# Editing a minibinder against a Burkholderiales zinc ribbon domain-containing protein

Target: MNHSAEPDDMPGLSVFEKSCAYCGARFRVLASHLPRQDVPEAYACPECGKHYELESAVEPEVRLLKPRSDGKQDRYQETMF

Starting binder, 90 residues: SSEGILKELQKIWQKLETIVLQYEEIKKKKKGKKKTKKEKELIKELEEIVKQLEALLKKAEKEGASDEAIQKVRIVLRVARKLYRKYQNQ

Predicted structure:
Amino acid sequence: MNHSAEPDDMPGLSVFEKSCAYCGARFRVLASHLPRQDVPEAYACPECGKHYELESAVEPEVRLLKPRSDGKQDRYQETMF
Amino acid sequence: SSEGILKELQKIWQKLETIVLQYEEIKKKKKGKKKTKKEKELIKELEEIVKQLEALLKKAEKEGASDEAIQKVRIVLRVARKLYRKYQNQ
Repeated sequence: MNHSAEPDDMPGLSVFEKSCAYCGARFRVLASHLPRQDVPEAYACPECGKHYELESAVEPEVRLLKPRSDGKQDRYQETMF
Repeated sequence: SSEGILKELQKIWQKLETIVLQYEEIKKKKKGKKKTKKEKELIKELEEIVKQLEALLKKAEKEGASDEAIQKVRIVLRVARKLYRKYQNQ
């Protein structure tokens, strides 16, 4: 038997955690969604600056949860070596 | 409290969603570039929503709501402001 859905559900907001692929920092990402308003938006790891994208109505909110785990202080650079 | 803040936010989000749906439907049917009376009314409602969200953010900070609740208020405020600017400029 199903309980009724929670009346305060906000389906247009999504929250998830991400670990940075470069530096290992963990951060929360909060995205927003509205009919015909979502476009590719960039966000960045708050520790190293590596960029990511998702569809969102505005630029996502990012909040650092755990500092980088790689022991470095550098910024991510999209360069060839 | 965070629960009270989020319940207010949910009501505001539902109004925002309704405004977007109504505005976008009018734009699909509209022949000219001048704003209709209904479009102007929706933009005014959106301006009031921005003010409500600004007040809600201050309330959430004053009441010490959770970091996640404050983040949710902030992102909805940014959405409302972006829509207000967008619809004003069309």

The site combined strands and loops. Binder helix 3 crossed the target's strand residues Leu13, Leu30, Ala31 and Ser32 and the neighboring Val58, with target Arg28, Arg63, Glu41 and Glu61 around the edges. Binder helix 1 lay against the target's loops at Met10 and Leu34 to Gln37.

All structures, and all calls on whether an edit strengthened, weakened or maintained binding, came from computation rather than measurement. Each round changed a binder residue in the reference, meaning the best design up to that point.

## The central strands and flanking loops

Round 1, I75H, was predicted to be neutral, so the starting design remained the reference. On helix 3, Ile75 had rested against target Leu13, Leu30, Ala31, Ser32, Val58 and Glu61. Histidine kept Leu30 and Glu61 and hydrogen bonded to Ser32, which may have offset the lost nonpolar contact.

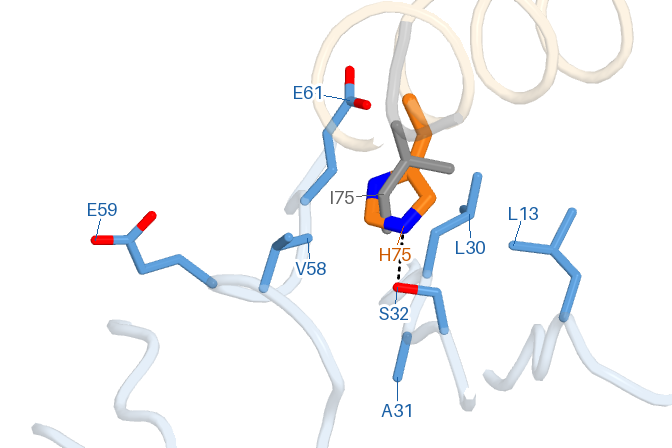
I75H near target Leu13, Leu30, Ser32 and Val58, with the old side chain gray, the new one orange and target residues blue. Only one of the repeated predictions is pictured each time, with dashes for its possible hydrogen bonds; the text goes by what most predictions agree on, which may be fewer bonds.

In round 2, Q10Y on helix 1 was expected to neither help nor hurt. Tyrosine still touched target Met10 but lacked the glutamine's hydrogen bond to the backbone of target Asp9, suggesting that this bond mattered little. The edit was dropped.

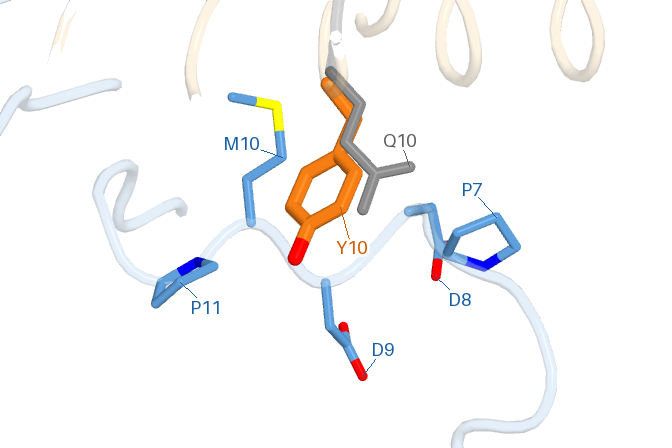
Q10Y beside target Asp9 and Met10.

K82Y, in round 3, was also predicted to be neutral and was not kept. Lys82 on helix 3 had formed a salt bridge with target Glu41 and a hydrogen bond to the target's Ala57 backbone. Tyrosine retained only the contact with target Val58, so the charge appeared dispensable.

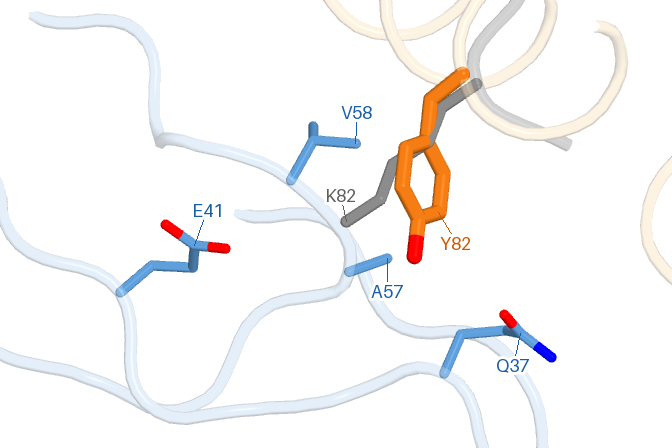
K82Y with target Glu41, Ala57 and Val58.

## The ends of helix 3

Round 4 brought D67E, which was predicted to be beneficial and became the reference. Asp67 had formed salt bridges with target Arg28 and Arg63. Glutamate, the same charge on a longer side chain, simply lay against Arg63 in this model, and binder Gln71 lost its hydrogen bond to Arg28. These contacts did not explain the gain.

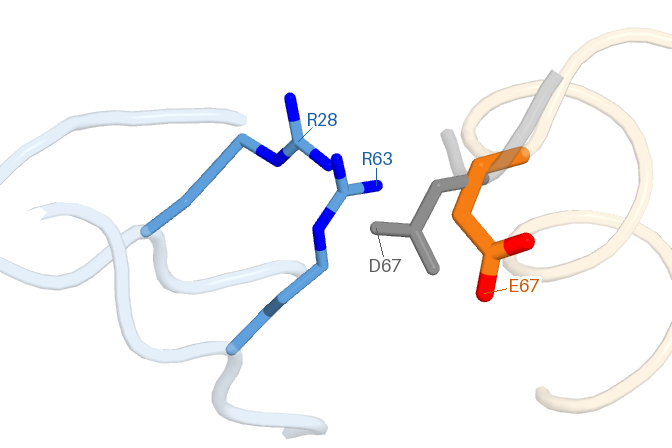
D67E facing target Arg28 and Arg63.

For Y87F in round 5, the prediction was neutral and the reference stood. Tyr87 had only grazed target Gln37, and phenylalanine, lacking the hydroxyl, made no lasting contact with the target. There was apparently little to lose.

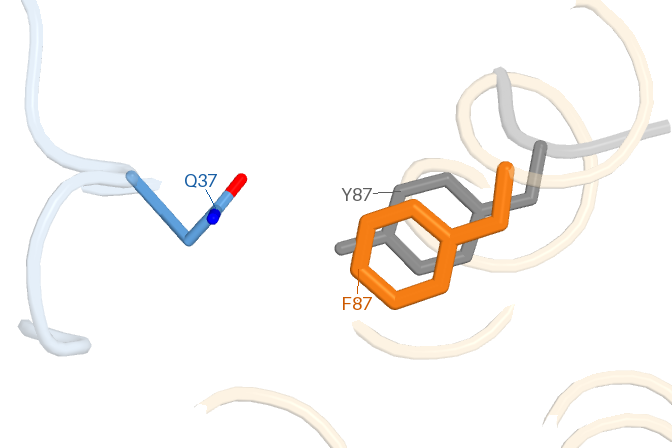
Y87F near target Gln37.

Round 6 tried K82R, which was expected to leave binding about the same and was set aside. Arginine reproduced the lysine's interactions with target Glu41, Ala57 and Val58. With tyrosine also tolerated, this position seemed permissive.

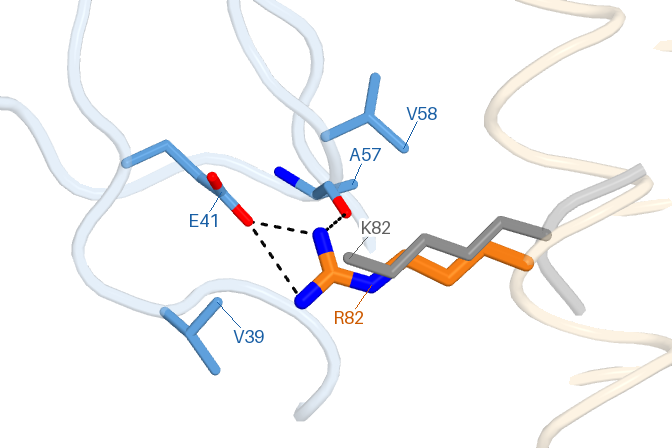
K82R alongside target Glu41, Ala57 and Val58.

## The middle of helix 3

V79T, the edit in round 7, was expected to help and joined D67E in the reference. Val79 had touched only target Val58. Threonine kept that contact while also meeting target Ser32 and hydrogen bonding to it. Since threonine is close to valine in shape, its hydroxyl probably supplied a partner for the serine without crowding the site. Binder Trp13 also reached Ser32, binder Leu16 met target Leu34, and binder Gln71 regained its bond to target Arg28, so the benefit may have been partly indirect.

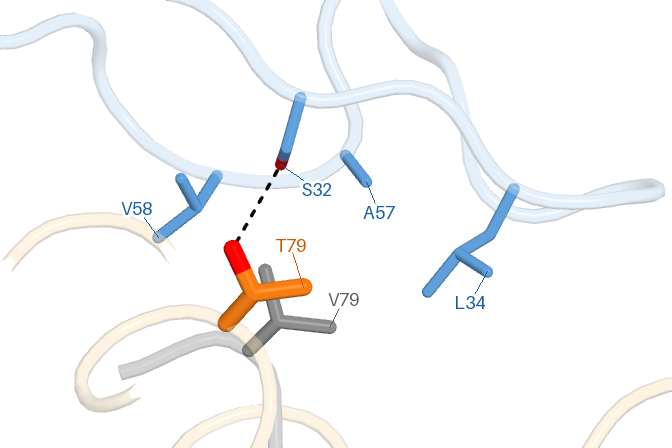
V79T with target Ser32, Leu34 and Val58.

Round 8's I75L was predicted to be neutral and was not adopted. Leucine held on to target Leu30 and Ala31 but exchanged Leu13 and Val58 for Ser32 and Glu61. A hydrophobic side chain of the same size evidently fitted despite its different branching.

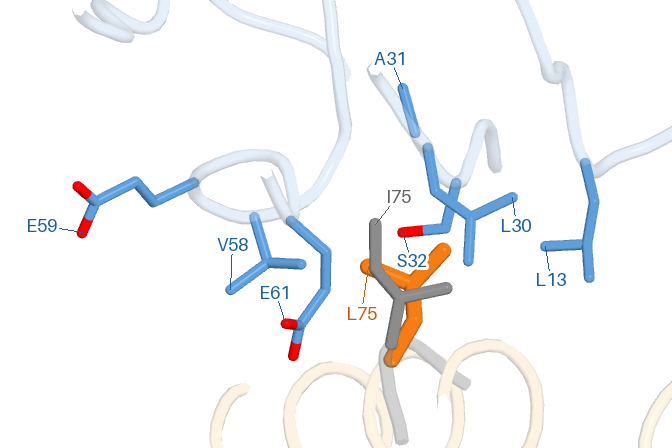
I75L among target Leu13, Leu30, Ala31, Ser32, Val58 and Glu61.

In round 9, R78H was expected to make little difference, and the reference was unchanged. Arg78 had touched target Val58, bonded to the backbone of Glu59 and paired with Glu61. The shorter histidine only brushed Val58 and Glu61. Exposed polar interactions compete with water, which might be why losing them cost so little.

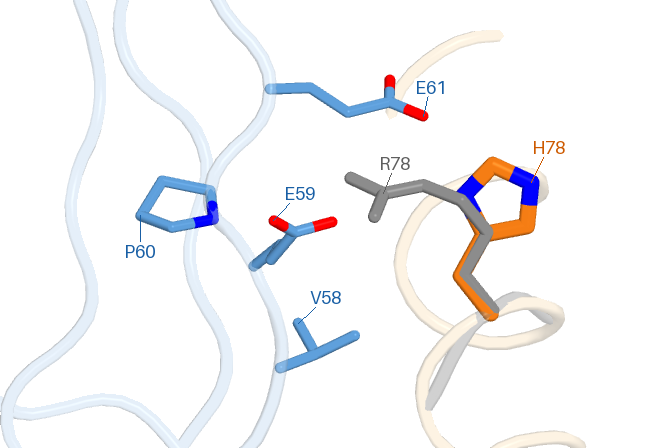
R78H next to target Val58, Glu59 and Glu61.

## The Leu34 to Gln37 loop and Arg63

L83M on helix 3 was predicted to be neutral in round 10 and was left out. Leucine had leaned on target Gln37, and the longer methionine reached target Leu34 as well. Binder Leu16 lost its own contact with Leu34, however, so the changes may have canceled.

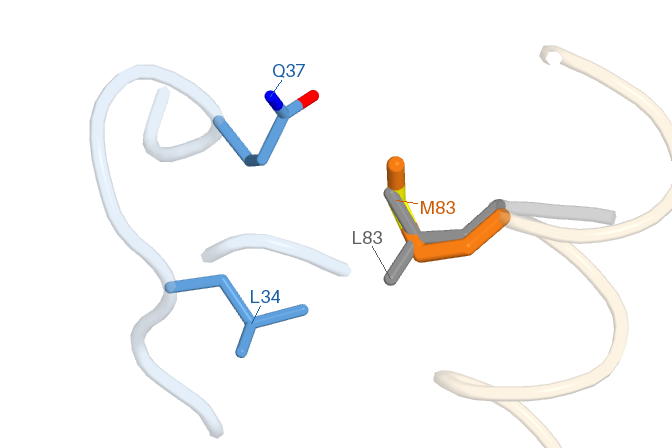
L83M by target Leu34 and Gln37.

Round 11 introduced E24L on helix 1, with a neutral prediction that left the reference in place. Glu24 had made a salt bridge with target Arg36 and a hydrogen bond to target Gln37. Leucine instead settled against Pro35 and Arg36, suggesting that nonpolar contact could stand in for polar pairing along this loop.

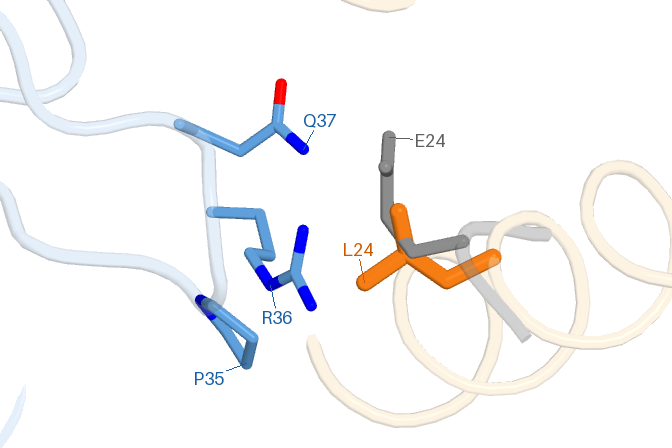
E24L against target Pro35, Arg36 and Gln37.

E67V, in round 12, was expected to neither help nor hurt, and glutamate stayed. In the current reference, Glu67 both touched target Arg63 and formed a salt bridge with it. Valine kept the touch without the charge, while binder Gln71 gained a hydrogen bond to Arg63. The earlier advantage over aspartate was therefore unlikely to rest on a salt bridge alone.

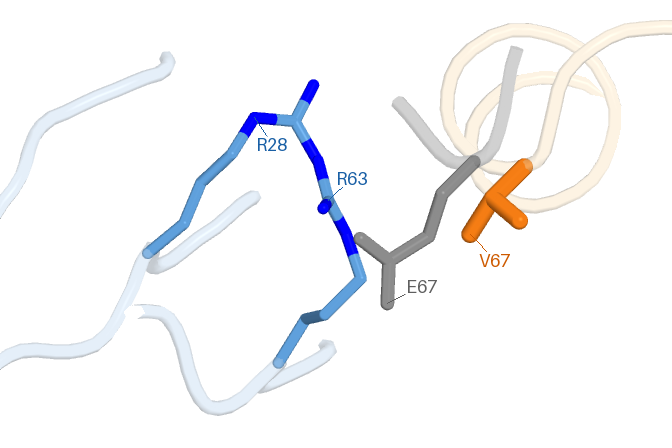
E67V opposite target Arg28 and Arg63.

The prediction for round 13, L21M on helix 1, was neutral, and the edit was discarded. Both side chains lay against target Pro35, whose ring seemed to accept either hydrophobic partner.

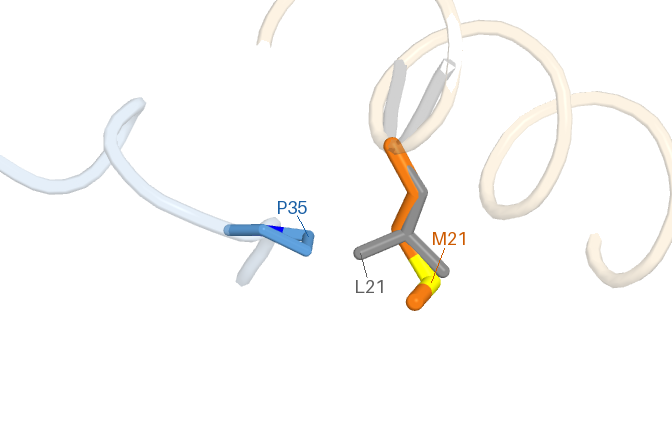
L21M beside target Pro35.

## The center and rim of the site

In round 14, I75W was predicted to be strongly deleterious and was rejected. Tryptophan retained the isoleucine's contacts with target Leu13, Leu30, Ala31 and Val58 and added Glu61. Elsewhere, binder Arg74 lost its salt bridge to Glu61, and binder Lys82 lost its bonds to target Glu41 and Ala57. Tyrosine at 82 had given up those same bonds harmlessly, so their loss was probably a symptom of the bulky ring disturbing how helix 3 sat.

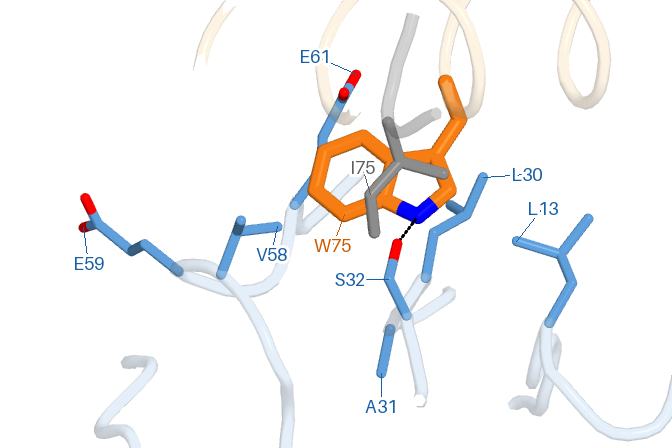
I75W amid target Leu13, Leu30, Ala31, Val58 and Glu61.

Round 15, Q10R, was predicted to be neutral and did not replace the reference. Gln10 by then only skimmed target Asp9 and Met10. Arginine engaged both and formed a salt bridge with Asp9, but pairing with this probably flexible loop brought no clear computed gain.

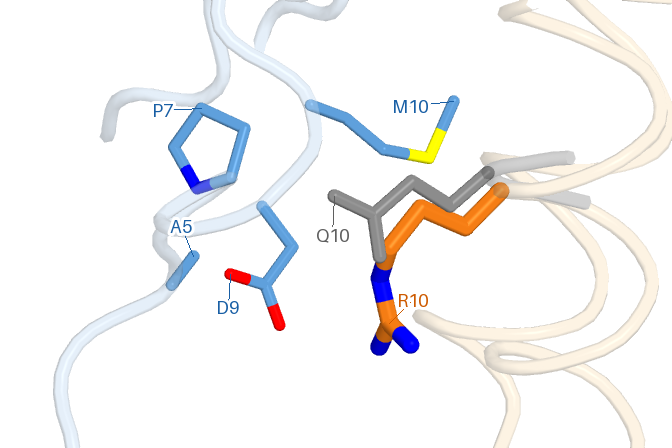
Q10R near target Asp9 and Met10.

K86H in round 16 was expected to leave binding much as it was, and lysine was retained. Near the end of helix 3, Lys86 had hydrogen bonded to target Gln37, whereas histidine found no consistent partner. That peripheral bond appeared optional.

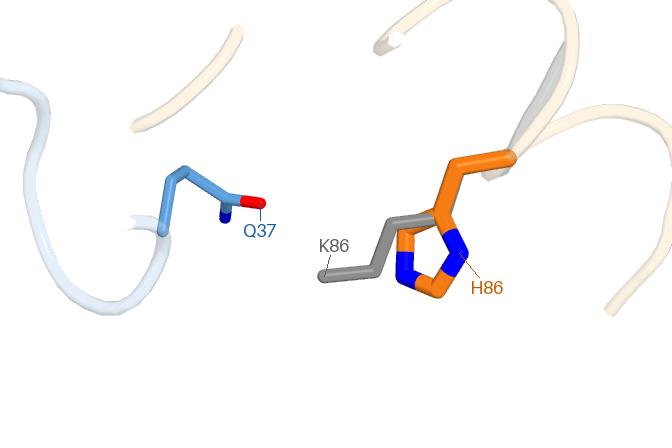
K86H with target Gln37.

For round 17, W13M on helix 1, the prediction was again neutral and the reference held. Binder Trp13 had spread across target Met10, Gly12, Leu13, Ser32, His33 and Leu34, while methionine touched only Gly12. Binder Lys72 and Ile75 picked up target Leu30 and Ser32, respectively, but the contacts did not really explain why so large a loss was tolerated.

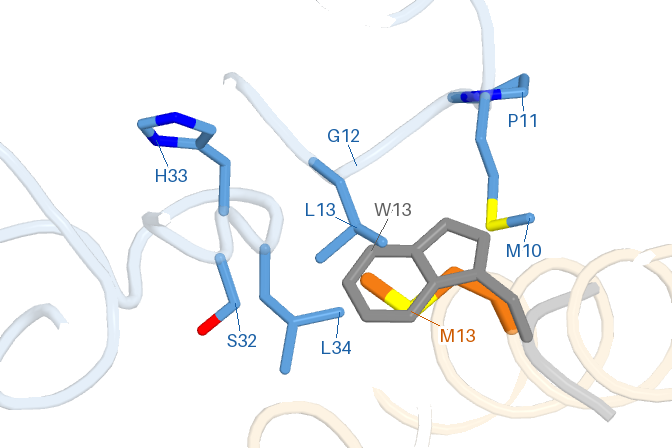
W13M by target Met10, Gly12, Leu13, Ser32, His33 and Leu34.

I75M, in round 18, was expected to hurt and was not carried forward. Methionine left target Leu13 and extended to Ser32, Pro60 and Glu61, while binder Arg78 lost its salt bridge to Glu61. Histidine and leucine had also left Leu13 without penalty, so that loss alone was an unlikely cause. A better inference was that this spot suited compact side chains over the longer methionine and tryptophan.

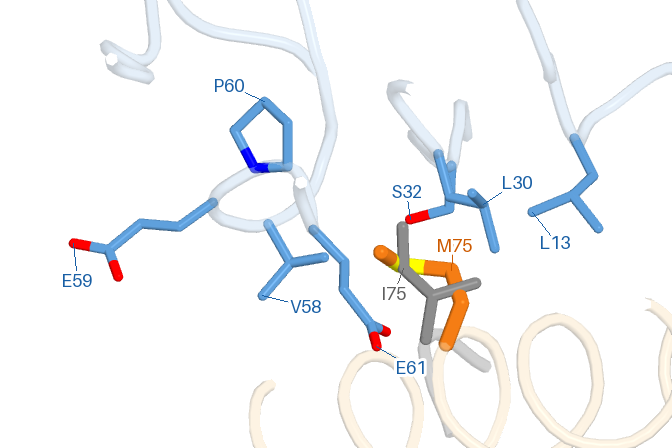
I75M near target Leu13, Leu30, Val58, Pro60 and Glu61.

Round 19 tested Q14K on helix 1, which was predicted to be neutral and was not kept. Neither glutamine nor lysine made a persistent contact with the target, so the added charge had no evident partner.

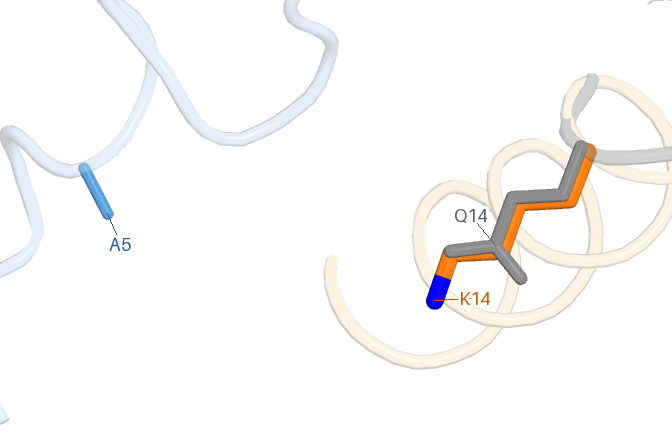
Q14K with target Ala5.

## The resulting interface

The best design overall carried D67E and V79T. It was predicted to bind far better than the start, and its interface was modelled with confidence.

Final binder: SSEGILKELQKIWQKLETIVLQYEEIKKKKKGKKKTKKEKELIKELEEIVKQLEALLKKAEKEGASEEAIQKVRIVLRTARKLYRKYQNQ

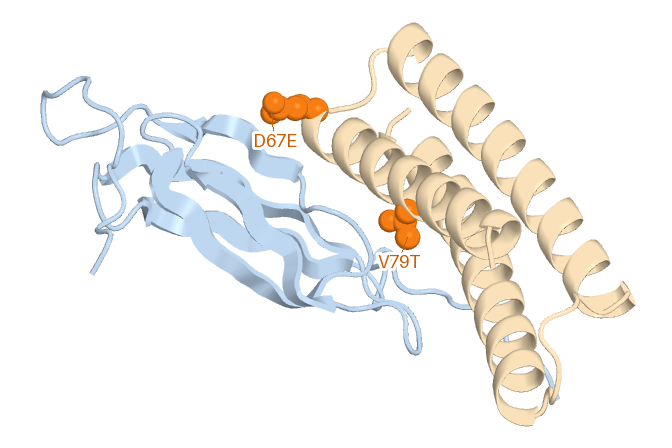
The whole final complex, with the target pale blue, the binder pale orange and the side chains that differ from the start as orange spheres.

The predictions pointed to helix 3 as the part that mattered most. They favored a compact side chain at binder position 75, over target Leu13, Leu30, Ala31 and Val58, with isoleucine, leucine and histidine all acceptable. At 79 they favored threonine, small enough to sit beside target Val58 and able to hydrogen bond to Ser32. At 67, facing target Arg63, they preferred glutamate to aspartate, although valine did about as well as glutamate.

Helix 1 covered the target's loops, with leucine or methionine serving at 21 and tryptophan or methionine at 13. Binder positions 10, 14, 24, 78, 82, 83, 86 and 87 tolerated the edits tried one at a time, and an extra salt bridge at the rim gave no clear predicted benefit. What the predictions argued against was a long or bulky side chain at 75: methionine and, above all, tryptophan.